Interface replacements in a nanobody designed against small ribosomal subunit protein bS6

The target was small ribosomal subunit protein bS6 from Lentisphaerota.

Target sequence: MKKYEAVFILDIRRTDDEGAAFCKEFSELIASLGGTLESTTPMGRRQFTYEIDKRKAGIYFDFVFELETAKVKDIKEKYKLDERILRNLIVIYDRPAATENAPVALNME

Starting nanobody sequence: EVQLLESGGGEVQPGGSLRLSCAASGFTISDYAMSWYRQAPGKQREWVSTIISSGGTNYAESVKGRFTISRDNAKNTLYLQMSSLRAEDTAVYYCATVILRFLPNLIRPSDYWGQGTLVTVKP

Predicted complex (target, then binder):
Amino acid sequence: MKKYEAVFILDIRRTDDEGAAFCKEFSELIASLGGTLESTTPMGRRQFTYEIDKRKAGIYFDFVFELETAKVKDIKEKYKLDERILRNLIVIYDRPAATENAPVALNME
Amino acid sequence: EVQLLESGGGEVQPGGSLRLSCAASGFTISDYAMSWYRQAPGKQREWVSTIISSGGTNYAESVKGRFTISRDNAKNTLYLQMSSLRAEDTAVYYCATVILRFLPNLIRPSDYWGQGTLVTVKP
């Protein structure tokens, strides 16, 4: 088990519910892989420096979750051909404030 | 209010079978992923199985082929059919779900757990 952070950029032309269905699906995927979803942060609509797939903006979501490292590839495979998603990035969540005895709860809002 | 209540635990011989139940209230189980977890004495809680809202299922490798997760949506009840039980299956079994709360500029996952039901497989 390691903690990960995933950022997803959704296509504004294919997202008519502000990403609610996507967030539900992601939550269920994490659960089905035996992981724990710790946070979901809607980051809003953001403009790109360069166009992505002829789009100048996208809807950003940030997820923090715990998952077995061997299962991270299943997330990538799940969304590989998903046309709602312009880009995704998954990295190890290594922020030191998340250590034991740290007041992380005060800083996560 | 969301509540989860497990039942069906007990003592069983190796190779035996049990069916666990989780009665849910305060939400509709078919709208969410539902999971079973277990915790043996002195060990970390481990994931056992999940059924997602569409009905798809997944299992931990240690239980594949022996355990079957299912649900009865009319009774709002989750099940775990356990067979070919082994001593290492001895644990307190919990049902759990995650419900997303949509707030202004925030989506909060909230975890809900039952109180657990003890399964003892005698050596």

Every structure and binding outcome described here came from computational prediction, and none was measured.

1. Following A33K+P109I (numbered sequentially along the chain), predicted affinity fell far below that of the starting design, which remained the parent. Binder Ala33 in CDR1 had rested against target Glu28, and binder Pro109 in CDR3 against the target strand residues Leu37 and Ser39. The variant could not be placed reliably on the target. Both replacements added bulk at existing contacts, and this round alone could not separate their effects.

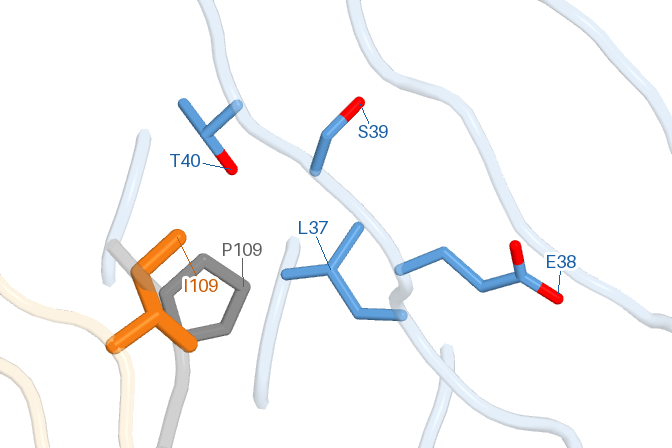
P109I overlaid on the parent's pose, with the old side chain in gray, the new one in orange, and target Leu37, Glu38, Ser39 and Thr40 in blue. Dashes in these pictures mark polar contacts in a single prediction; the text goes by what most predictions agree on, which may be fewer bonds.

2. In the N58Y variant, predicted recognition of the target was much poorer. Binder Asn58 in CDR2 had formed a hydrogen bond to the backbone of target Ser32, and with tyrosine no dependable binding arrangement emerged. A short amide probably reached that backbone at a distance the long aromatic side chain could not reproduce.

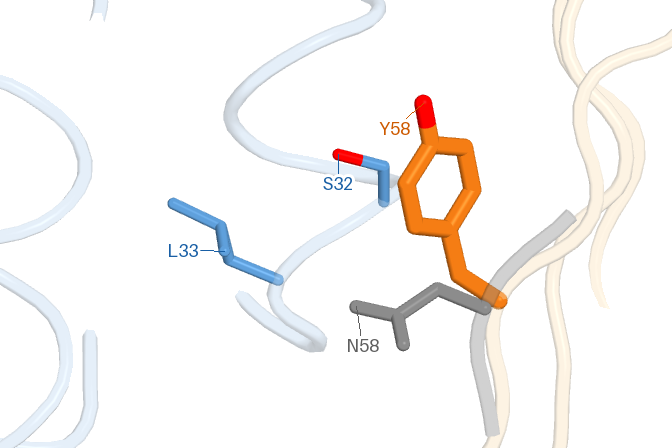
N58Y beside target Ser32 and Leu33.

3. Bearing L100K, the binder was predicted to bind much less strongly. Its Leu100 in CDR3 had lain against Cys23 and Ser27 on the target helix, whereas the variant's position was uncertain. Lysine may have been a poor match in both shape and charge for this uncharged patch.

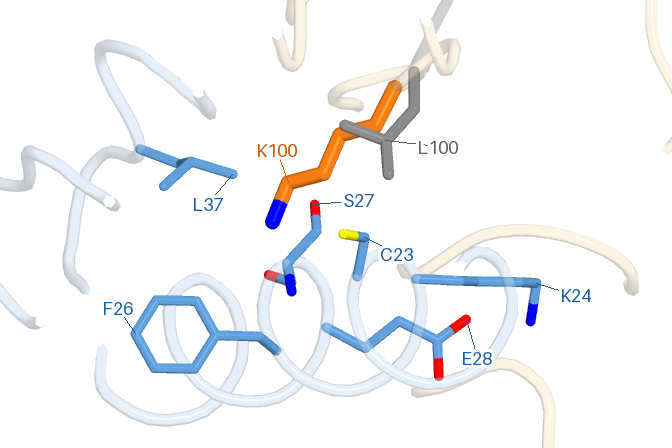
L100K superimposed on the parent's pose, near target Cys23, Lys24, Ser27 and Glu28.

4. Upon A33K alone, the complex was predicted to form far less readily. Binder Ala33 had contacted target Glu28, so a salt bridge from lysine might have seemed plausible, but no convincing complex resulted. The likelier reading was that the site had room for little more than a methyl group. This replacement was sufficient for a large loss, leaving the effect of P109I in round 1 unknown.

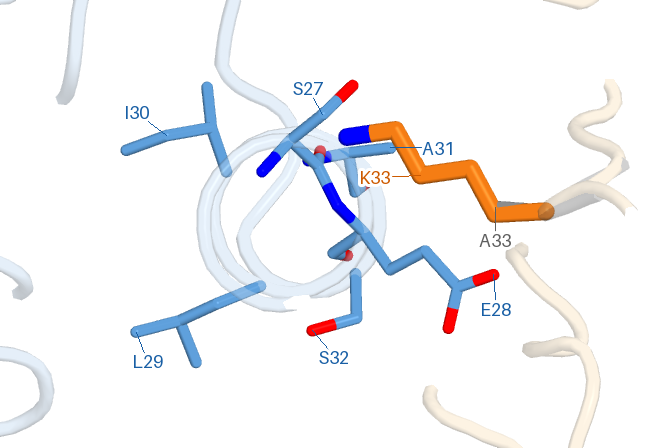
A33K overlaid on the parent's pose, with target residues Ser27 to Ser32.

5. Modelled affinity decreased sharply following T50W+L100P. Binder Thr50 in CDR2 had contacted target Ala31 and Ser32 and hydrogen-bonded to the Ala31 backbone, while binder Leu100 had met target Cys23 and Ser27. The new contacts could not be assigned. Tryptophan put a bulky ring in place of a hydroxyl, and proline restricted the CDR3 backbone, so either could have been responsible.

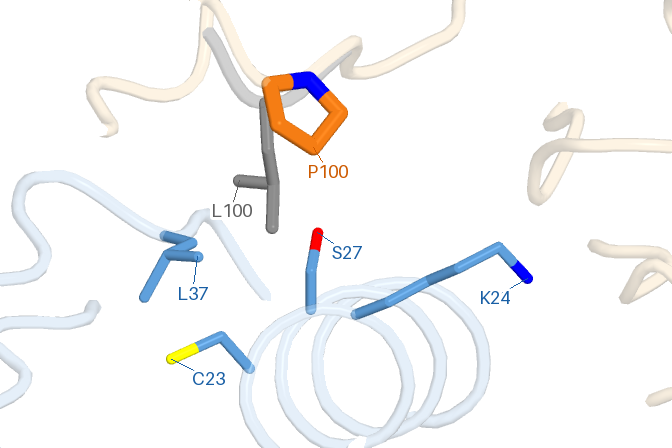
L100P set on the parent's pose, with target Cys23, Lys24, Ser27 and Leu37.

6. In the F102I variant, computed recognition was poorer. Binder Phe102 in CDR3 had leaned on target Ala20, whereas isoleucine made no persistent contact with the target. Since both side chains are hydrophobic, the loss suggested that the reach or flat shape of the phenyl ring mattered.

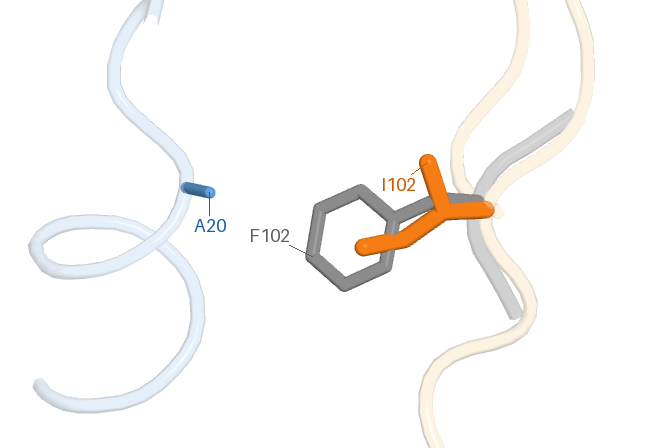
F102I beside target Ala20.

7. With S53R, the binder was expected to hold the target much less strongly. Its Ser53 in CDR2 had hydrogen-bonded to both Lys24 and Glu28 of the target, and the variant found no well-defined position. A small neutral hydroxyl can serve both of these oppositely charged neighbors. Arginine was probably too long to do so, and may also have been repelled by the lysine.

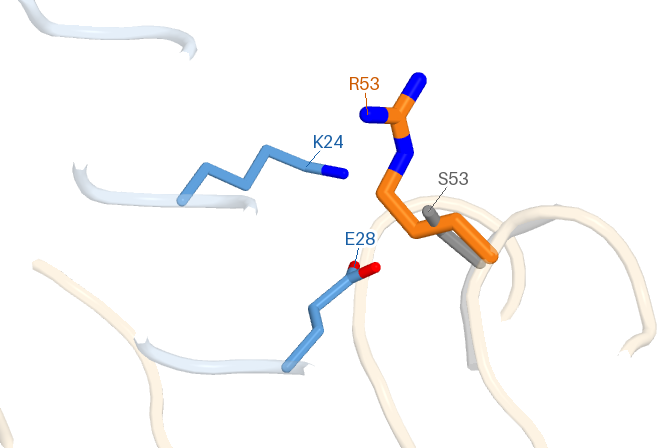
S53R superimposed on the parent's pose, with target Lys24 and Glu28.

8. Upon T50R+I107L, the modelled complex formed much less readily. Binder Thr50 had bonded to the backbone of target Ala31, and binder Ile107 in CDR3 had sat against target Thr40 and Pro42. Neither new residue could be located with confidence. Arginine may have crowded the target helix, but the simultaneous change of shape at position 107 prevented a firm attribution.

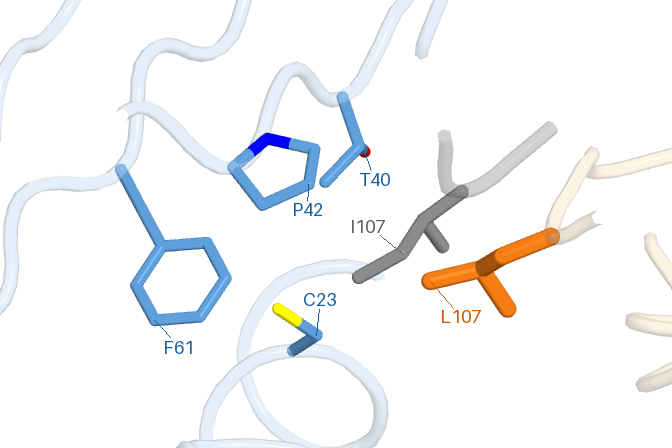
I107L from T50R+I107L, overlaid on the parent's pose near target Cys23, Thr40, Pro42 and Phe61.

9. Predicted affinity dropped steeply following L100I. The contacts of binder Leu100 with target Cys23 and Ser27 gave way to an unreliable model of the complex. Isoleucine matches leucine in size and is similarly hydrophobic, but branches one carbon nearer the backbone. The site therefore appeared to select for a precise shape.

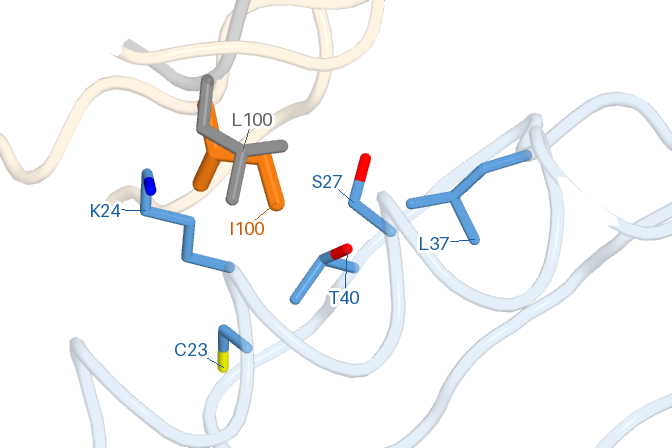
L100I with target Cys23, Lys24, Ser27, Leu37 and Thr40.

10. In the single I107L variant, recognition was predicted to be far poorer. Binder Ile107 had fitted against target Thr40 and Pro42, and the leucine variant had no trustworthy placement. Branching again seemed to matter, here in favor of isoleucine. This replacement could have accounted for round 8 by itself, so the cost of T50R remained unresolved.

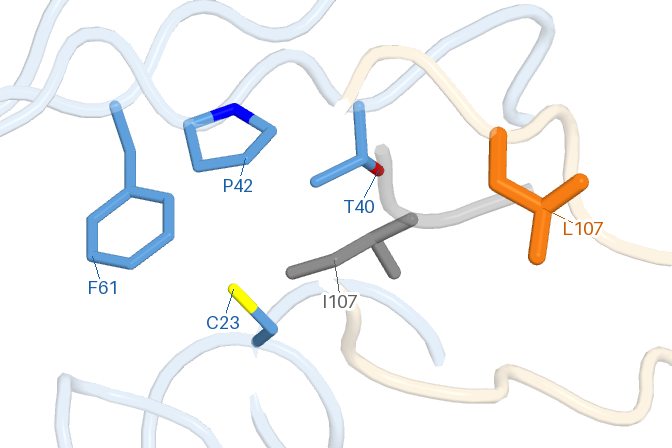
I107L alone, overlaid on the parent's pose near target Cys23, Thr40, Pro42 and Phe61.

11. Bearing N58M+L100Y, the binder was computed to bind far less strongly. Its Asn58 had bonded to the backbone of target Ser32, and its Leu100 had touched target Cys23 and Ser27; the variant's interface was undetermined. Methionine lacked the hydrogen-bonding amide, and tyrosine brought a large ring to a shape-sensitive site. Both were plausible causes, though neither was isolated.

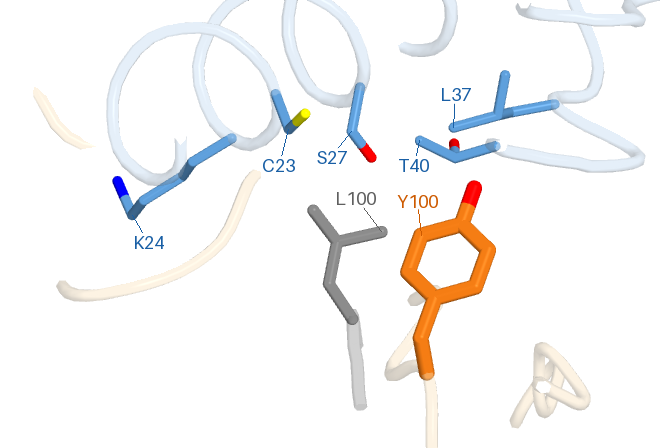
L100Y set on the parent's pose, with target Cys23, Lys24, Ser27, Leu37 and Thr40.

12. Upon N105W, the complex was predicted to form less readily. Binder Asn105 in CDR3 had only grazed target Pro42, and tryptophan did no more despite its much larger surface. These contacts did not explain the loss, and the starting design remained the parent.

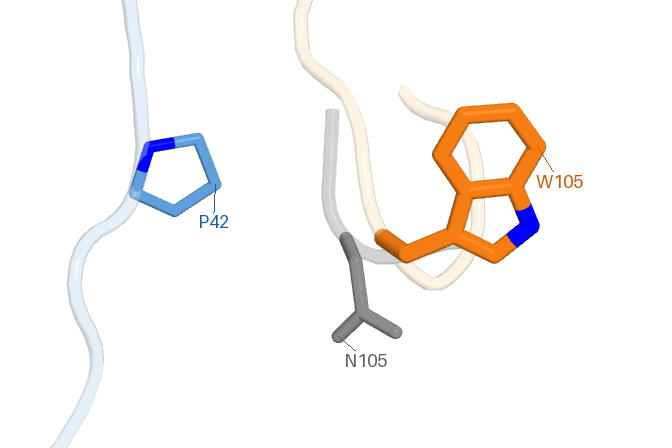
N105W beside target Pro42.

13. Predicted affinity increased following P109V. Binder Val109 kept the contacts that proline had made with target Leu37 and Ser39, and new ones appeared elsewhere. Binder Ala33 gained a backbone hydrogen bond with target Glu28, binder Phe102 reached target Cys23, and binder Ile107 reached target Phe61. Removing the proline ring may have let CDR3 settle more closely while preserving a compact nonpolar contact. This variant became the parent.

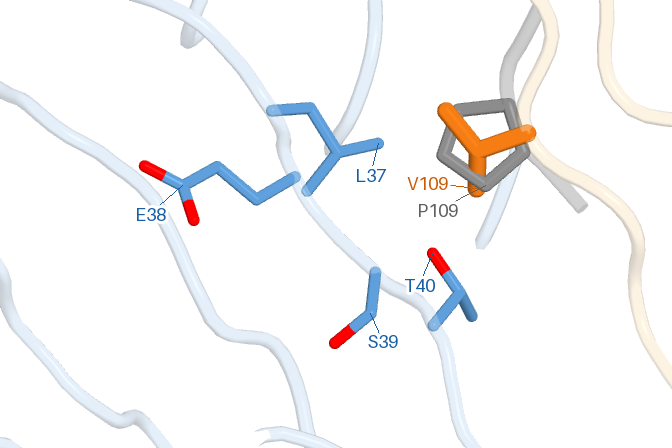
P109V with target Leu37, Glu38, Ser39 and Thr40.

14. In the A33N variant of the new parent, modelled recognition was much poorer. Binder Ala33 had both nestled against target Glu28 and made a backbone hydrogen bond with it, whereas the variant could not be positioned reliably. Asparagine is neutral and smaller than the lysine of round 4, which strengthened the inference that space was limiting here.

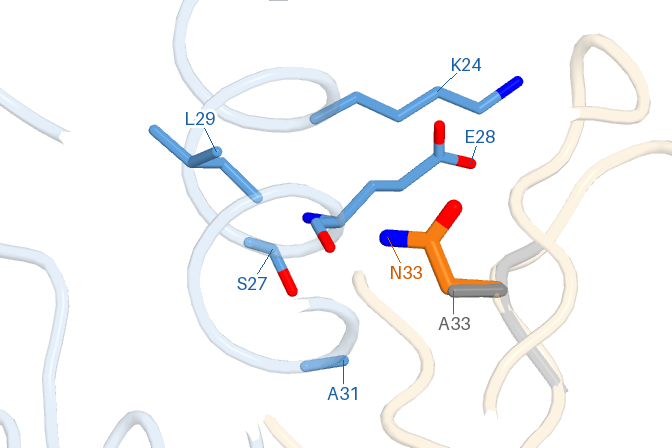
A33N overlaid on the parent's pose, with target Lys24, Ser27, Glu28, Leu29 and Ala31.

15. Carrying L100I+F102G, the binder was predicted to bind much more weakly. Its Leu100 and Phe102 had together covered target Ala20, Cys23 and Ser27, and no credible arrangement replaced those contacts. L100I had already been damaging in the earlier parent. Glycine probably did further harm by removing the ring and loosening the loop, although its share could not be established.

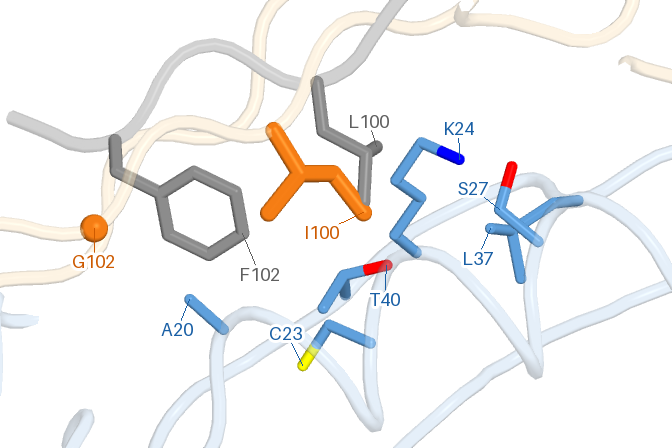
L100I+F102G with target residues including Ala20, Cys23 and Ser27.

16. Upon Y32N+I107L, the complex was expected to form far less readily. Binder position 32 in CDR1 made only glancing contact with target Glu28 before and after. Binder Leu107 kept the isoleucine's contacts with target Thr40 and Pro42, but lost target Phe61 and met target Cys23 instead. This shift was consistent with the shape preference inferred in round 10, though Y32N may also have contributed.

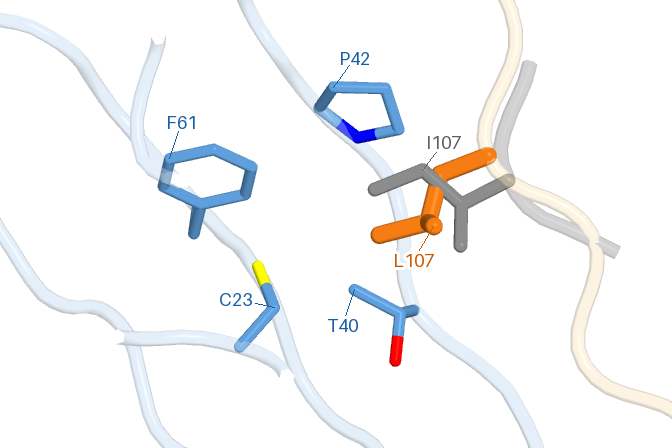
I107L from Y32N+I107L, with target Cys23, Thr40, Pro42 and Phe61.

17. Computed affinity rose following L106A+D111Y, both in CDR3. Binder position 106 only brushed target Pro42, whether as leucine or alanine. Binder Asp111 had scarcely reached target Leu37, whereas Tyr111 lay against target Thr36 and hydrogen-bonded to the Leu37 backbone. Tyrosine offers both a broad ring and a polar group, which suits an exposed strand. It was the more evident source of the gain, but neither replacement was tested alone, and both passed into the new parent.

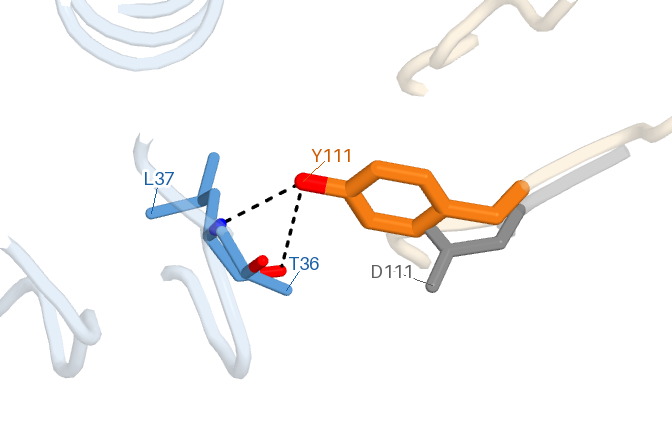
D111Y beside target Thr36 and Leu37.

18. In the S53F+F102W variant, predicted recognition was far poorer, and the parent was retained. Binder Ser53 had bonded to target Lys24 and Glu28, and binder Phe102 had contacted target Ala20 and Cys23. The variant's binding geometry was unresolved. Phenylalanine could not supply the serine's hydroxyl, and tryptophan may have been too large at position 102, but their separate effects were unknown.

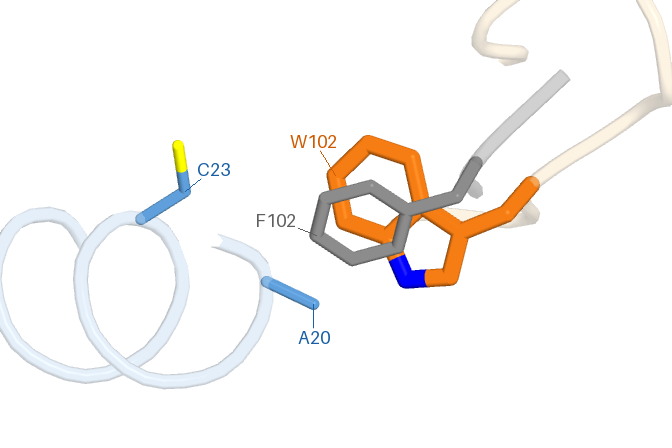
F102W superimposed on the parent's pose, with target Ala20 and Cys23.

The best design overall came from round 17 and carried L106A+P109V+D111Y. It was predicted to bind far better than the starting nanobody, and its interface was modelled with confidence.

Final nanobody sequence: EVQLLESGGGEVQPGGSLRLSCAASGFTISDYAMSWYRQAPGKQREWVSTIISSGGTNYAESVKGRFTISRDNAKNTLYLQMSSLRAEDTAVYYCATVILRFLPNAIRVSYYWGQGTLVTVKP

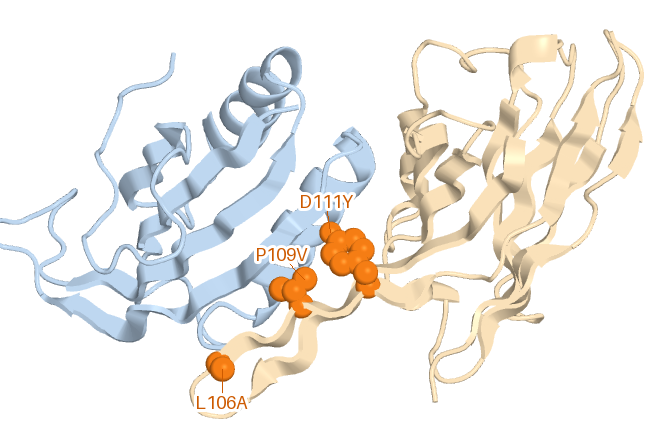
The whole final complex, with the target in pale blue, the binder in pale orange, and binder Ala106, Val109 and Tyr111 as orange spheres.

Along the target helix, the predictions favored small or short polar binder side chains: Ala33 against target Glu28, Ser53 bonding to target Lys24 and Glu28, and Thr50 and Asn58 bonding to the backbones of target Ala31 and Ser32, respectively. The case for Thr50 was less direct, since it was never replaced alone. Three binder residues that were never varied completed this surface. Asp31 made a backbone hydrogen bond with target Lys24, and Ile52 contacted target Glu28. Framework Trp47 covered target Ser32 to Gly34 and, in the final design, also bonded to the backbone of target Ala31.

In the binder's CDR3, the predictions favored hydrophobic side chains of particular shapes: Leu100 for target Cys23 and Ser27, Phe102 for target Ala20 and Cys23, and Ile107 for target Thr40, Pro42 and Phe61. Beside the target strand from Thr36 to Ser39, they preferred valine to proline at binder position 109, and favored Tyr111 in combination with Ala106. They argued against adding bulk or positive charge at binder positions 33 and 53, trading the amide of Asn58 for a large ring, shortening Phe102, and treating leucine and isoleucine as interchangeable at positions 100 and 107.